Antibody replacements against DNA polymerase III subunit chi

The target, subunit chi from Cysteiniphilum: MNIDFFILPTQDDEQFYQFVSTQVKSYYEAGKTVVIYAEDLSCKELDARLWFNGKDDFLPHAYMAEVSPDYAKLPVVLVSEAASLKGINKDILIDLTLSDMPASNELKHLVKIVDQEPLRLQASRRYYKALQQQGFTINVHKI

The starting antibody Fv: VH: QVQLVQSGAEVKKPGASVKVSCKAFGYTDIYYFMHWVRQAPGQGLEWVGWINIKNGNTNYAQKFQGRVTMTRDTSISTAYMELSRLRSDDTAVYYCARDDMSVGILEIWGQGTMVTVSS VL: DIQMTQSPSSVSASVGDRVTIACRASESIGSSLNWYQQRPGKAPQLLIYAASFLQSGVPSRFSGSGSGTDFTLTINSLQPEDFATYYCQQGKSDPTTFGGGTKLEIK

The site centres on a helical stretch of the target, including Pro118, Leu121, Arg125, Tyr128 and Gln132, beside strands bearing Phe5, Val114 and Lys142. Numbering runs sequentially along each chain. All structures and binding effects here are computed, not measured, and may be mistaken. The starting design is the first running best.

Problem: What do heavy D29I in CDR-H1 and light S32L in CDR-L1 do together?

Solution: Predicted affinity decreases sharply. Heavy Asp29 hydrogen-bonds to target Gln132, which an isoleucine side chain cannot do, while light Ser32 only grazes target Gln116. The mutant has no reliable modelled placement, so the cause is uncertain.

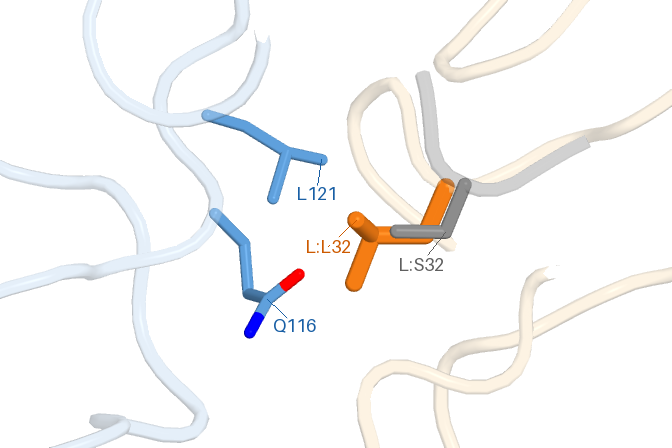
Light S32L beside target Gln116 and Leu121, with the old side chain gray, the new one orange and target residues blue. These views use one predicted model apiece and draw its polar contacts as dashes; the text counts only contacts that most of the models share.

Problem: How does heavy Y31W in CDR-H1 fare with light S32D?

Solution: The pair scores far below the running best. Heavy Tyr31 lies against target Thr137, Ile138 and Asn139. Tryptophan adds bulk there, and aspartate adds charge near target Gln116, but without a dependable complex neither can be singled out.

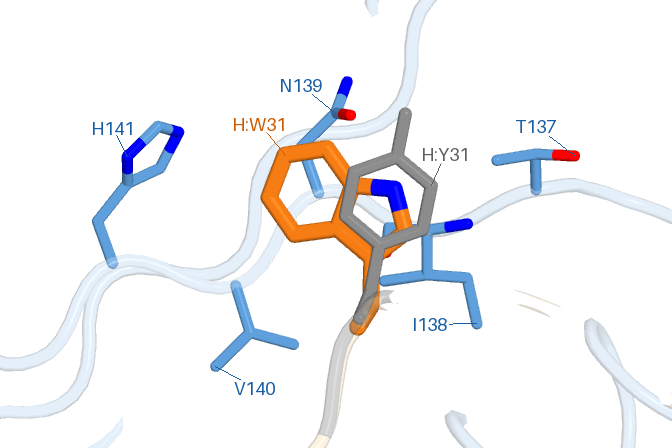
Heavy Y31W, overlaid on the earlier pose, beside target Thr137 through His141.

Problem: What follows from heavy M101L and E107W, both in CDR-H3?

Solution: They are expected to hurt badly. Heavy Met101 nestles among target Phe5, Val114, Ser124, Arg125 and Tyr128, and heavy Glu107 forms salt bridges with target Arg125 and Lys129. The new contacts are unresolved, but branched leucine may fit less well than flexible methionine, and tryptophan cannot supply the negative charge.

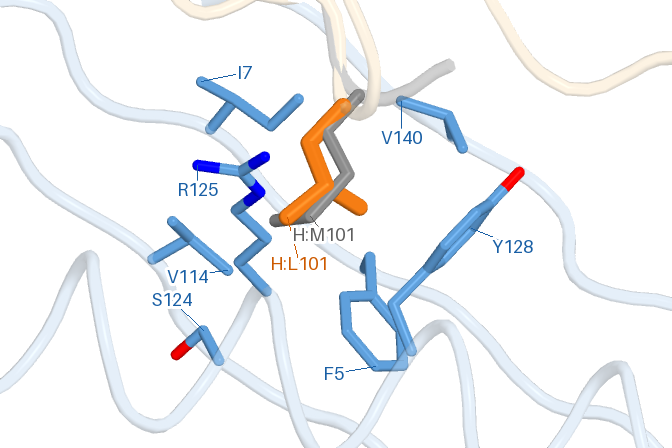
Heavy M101L among target residues including Phe5, Val114, Arg125 and Tyr128.

Problem: What does heavy I105W in CDR-H3 do alone?

Solution: It greatly decreases predicted affinity. Heavy Ile105 rests against target Arg125, which several binder residues share. The large indole may crowd them, although the mutant's position is too uncertain to show this.

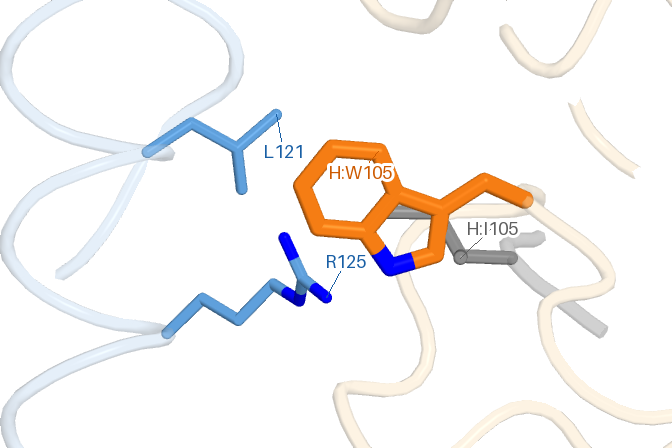
Heavy I105W near target Leu121 and Arg125.

Problem: How does heavy D100Y, in the same loop, compare?

Solution: This mutant scores far below the running best. Heavy Asp100 touches target Tyr128 and hydrogen-bonds to it through its own backbone. No trustworthy arrangement emerges with tyrosine; the added bulk or lost charge may unsettle the loop.

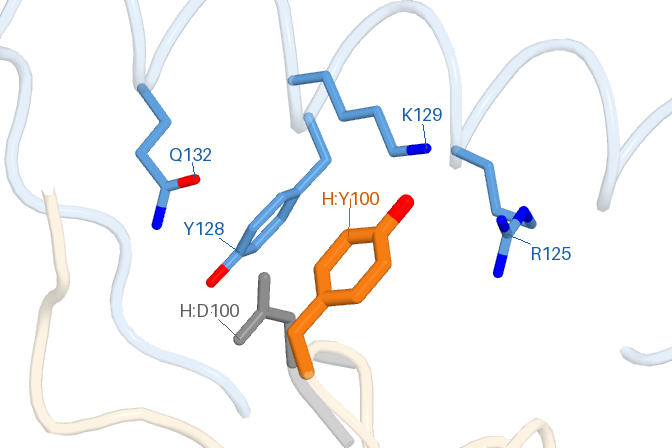
Heavy D100Y with target Arg125, Tyr128, Lys129 and Gln132.

Problem: What happens with light S31L in CDR-L1 and light A50R in CDR-L2?

Solution: Predicted affinity decreases steeply. Light Ser31 meets target Pro118, and light Ala50 brushes target Leu121. Larger side chains may lack room this close to the helix, but the modelling cannot place them reliably.

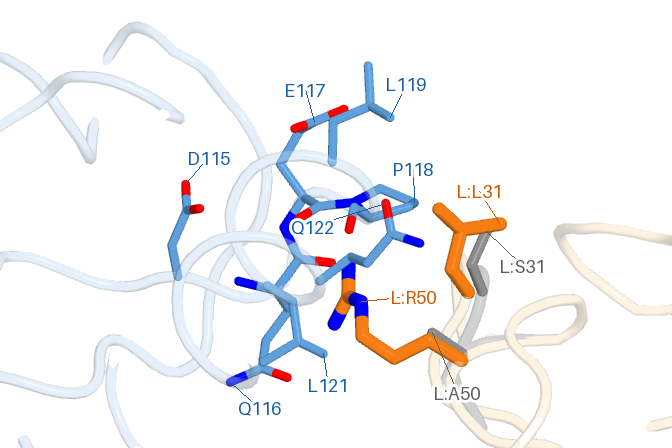
Light A50R and S31L, overlaid on the earlier pose, near target Gln116, Pro118, Leu121 and Gln122.

Problem: What is the effect of heavy S102G in CDR-H3?

Solution: Predicted affinity increases, and this mutant becomes the running best. Serine leans against target Lys142, whereas glycine makes a backbone hydrogen bond to it. Removing the side chain may let the loop settle into a more suitable shape.

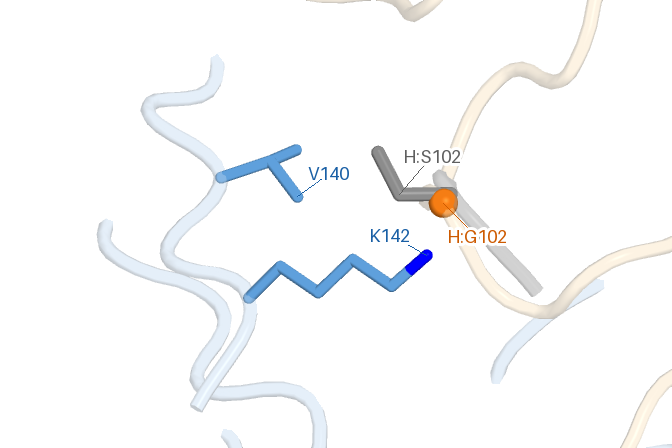
Heavy S102G beside target Val140 and Lys142.

Problem: How do heavy V103E in CDR-H3 and light F53S in CDR-L2 fare?

Solution: Together they are expected to hurt severely. Heavy Val103 contacts target Leu121, and light Phe53 covers target Pro118 and Gln122. A charge beside leucine and the loss of a nonpolar cover are both plausible costs, though the mutant's binding geometry is unresolved.

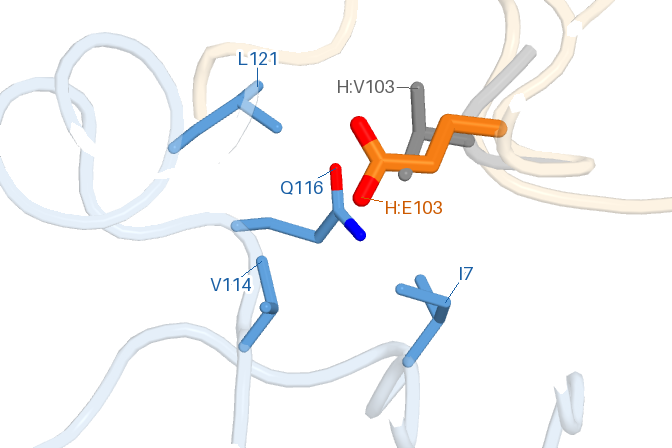
Heavy V103E with target Ile7, Val114, Gln116 and Leu121.

Problem: What comes of heavy D29G with heavy R98K in CDR-H3?

Solution: The mutant scores below the running best. Heavy Asp29 hydrogen-bonds to target Gln132, and heavy Arg98 just reaches the same residue. Neither new residue keeps a stable contact, so the lost bond is a likely contributor.

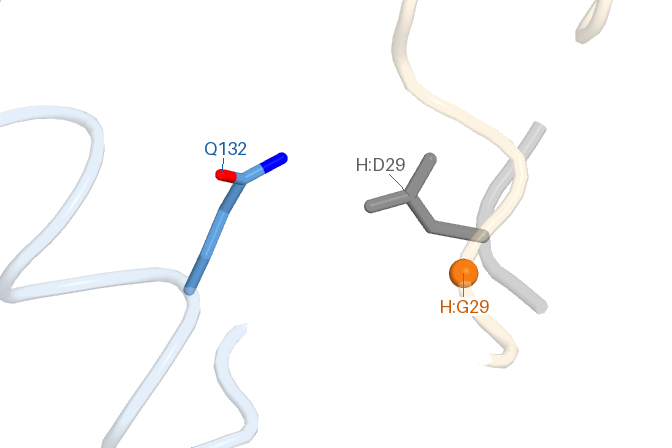
Heavy D29G beside target Gln132.

Problem: What do light S52Y and F53I, neighbours in CDR-L2, do?

Solution: They are expected to help, and both join the running best. Light Ser52 has no lasting contact, but tyrosine reaches target Pro118, while isoleucine keeps phenylalanine's contacts with target Pro118 and Gln122. Fuller coverage of the nonpolar proline ring may explain the gain. Elsewhere, heavy Met101 trades target Ser124 for Ile7, and hydrogen bonds disappear from heavy Asp100 to target Tyr128 and from light Ser32 to target Gln116.

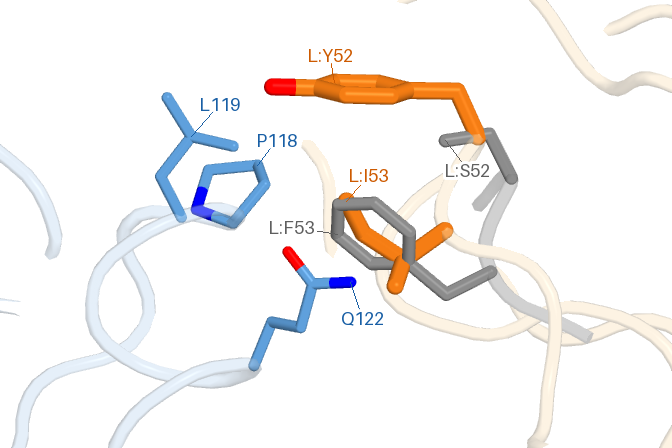
Light F53I and S52Y beside target Pro118, Leu119 and Gln122.

Problem: How does heavy F33Y in CDR-H1 fare with heavy E107D?

Solution: The pair scores above the running best and is carried forward. The aromatic ring still meets target Lys142, and the shorter acid still pairs with target Arg125 and Lys129. The benefit may be indirect: heavy Asp100 regains its backbone bond to target Tyr128 and adds a salt bridge with Lys129, while light Ser31 gains a hydrogen bond to target Gln11.

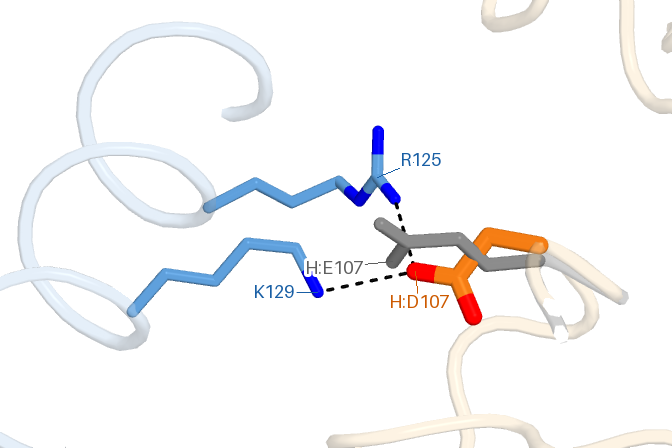
Heavy E107D with target Arg125 and Lys129.

Problem: What follows from heavy Y33D and light Y52R?

Solution: Predicted affinity decreases greatly. The mutant gives up tyrosines lying against target Lys142 and Pro118, respectively, and finds no convincing placement. Aspartate might seem a natural partner for lysine, but charged groups may be poor substitutes for one or both rings.

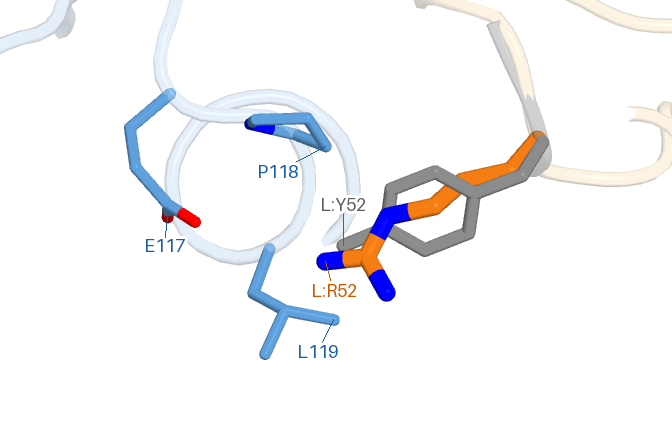
Light Y52R, overlaid on the earlier pose, near target Glu117, Pro118 and Leu119.

Problem: What about heavy I30T in CDR-H1 with light Y52M?

Solution: Predicted affinity is about unchanged, so the running best stays. Neither residue at heavy position 30 holds a steady contact. Methionine meets target Pro118 as tyrosine does, suggesting that a ring is not essential. Heavy Tyr31 loses its contacts with target Thr137 through Asn139, with no evident net cost.

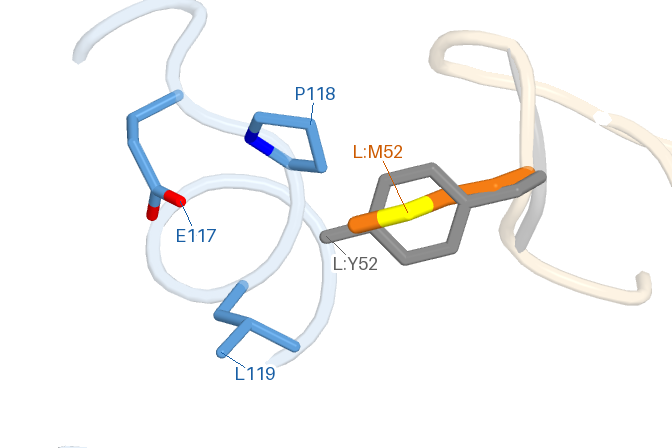
Light Y52M near target Glu117, Pro118 and Leu119.

Problem: How do heavy Y31N and G102P compare?

Solution: They increase predicted affinity, and both enter the running best. Heavy Tyr31 lies along target Thr137 through Asn139 and makes a backbone hydrogen bond to Tyr128. Asparagine hydrogen-bonds to target Tyr128 and the Ile138 backbone, and touches Val140. Proline gives up glycine's bond to target Lys142 and only skims that residue and Ile7.

Heavy Met101 gains contact with target Val114, and light Tyr49 with target Leu121. Heavy Asp100 loses its backbone bond and salt bridge, and heavy Ile105 leaves target Arg125. The amide's bonds or a stiffer loop may outweigh these losses, but the two effects cannot be separated.

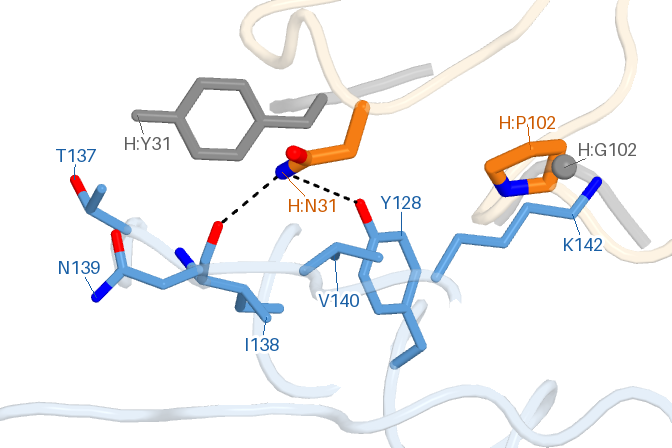
Heavy Y31N and G102P with target residues including Tyr128, Ile138, Val140 and Lys142.

Problem: What is the effect of light Y52H and I53L?

Solution: The pair is expected to hurt and is not kept. Both positions still touch target Pro118, and leucine retains Gln122. Light Tyr49 loses target Leu121, but heavy Ile105 regains target Arg125, and heavy Val103 and light Ser32 gain hydrogen bonds to target Gln116. These contacts do not readily explain the decline.

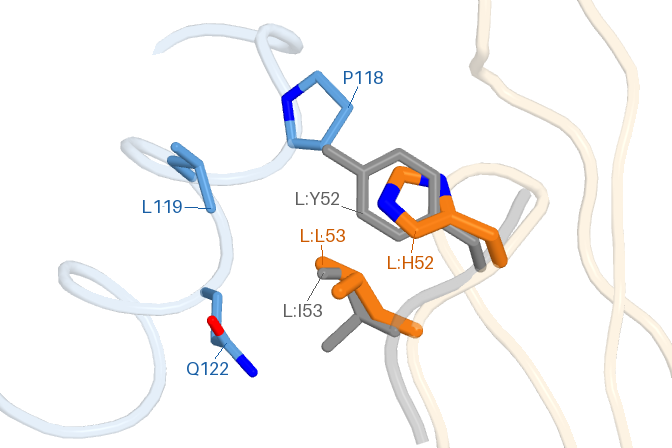
Light I53L and Y52H beside target Pro118, Leu119 and Gln122.

The overall best design carries heavy Y31N, F33Y, S102P (by way of glycine) and E107D, with light S52Y and F53I. Its predicted affinity is far above that of the start, and its interface is modelled with confidence.

Its sequence: VH: QVQLVQSGAEVKKPGASVKVSCKAFGYTDINYYMHWVRQAPGQGLEWVGWINIKNGNTNYAQKFQGRVTMTRDTSISTAYMELSRLRSDDTAVYYCARDDMPVGILDIWGQGTMVTVSS VL: DIQMTQSPSSVSASVGDRVTIACRASESIGSSLNWYQQRPGKAPQLLIYAAYILQSGVPSRFSGSGSGTDFTLTINSLQPEDFATYYCQQGKSDPTTFGGGTKLEIK

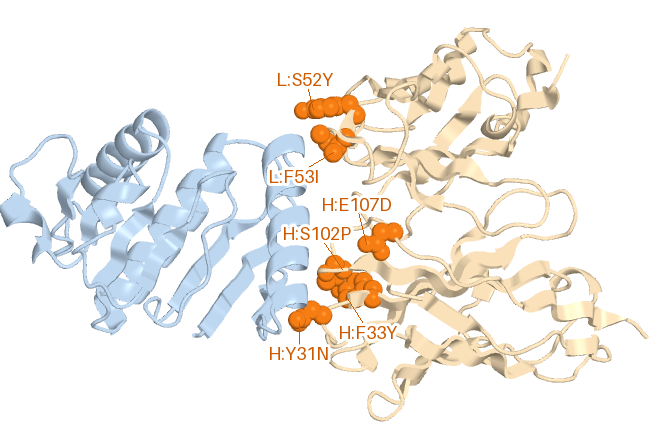
The whole final complex, with the target pale blue, the binder pale orange and side chains that differ from the start as orange spheres.

Against this target, the predictions favor flexible, nonpolar heavy Met101 between the strands and helix, with heavy Val103 on target Leu121 and heavy Asp100 on target Tyr128. They favor an acid at heavy 107 facing target Arg125, supported by light Tyr49 and Gln55. Compact polar residues at heavy 29 and 31 supply hydrogen bonds to target Tyr128, Gln132 and the Ile138 backbone. Around target Pro118, the preference is for nonpolar cover: tyrosine or perhaps methionine at light 52, beside isoleucine at 53. Glycine or proline suits heavy 102, possibly through loop shape.

The predictions argue most directly against large aromatics at heavy 100 and 105. With less certainty, because the replacements come in pairs, they also discourage removing the acids at heavy 29 and 107, enlarging light 31, 32 or 50, and putting charge at heavy 33, heavy 103 or light 52.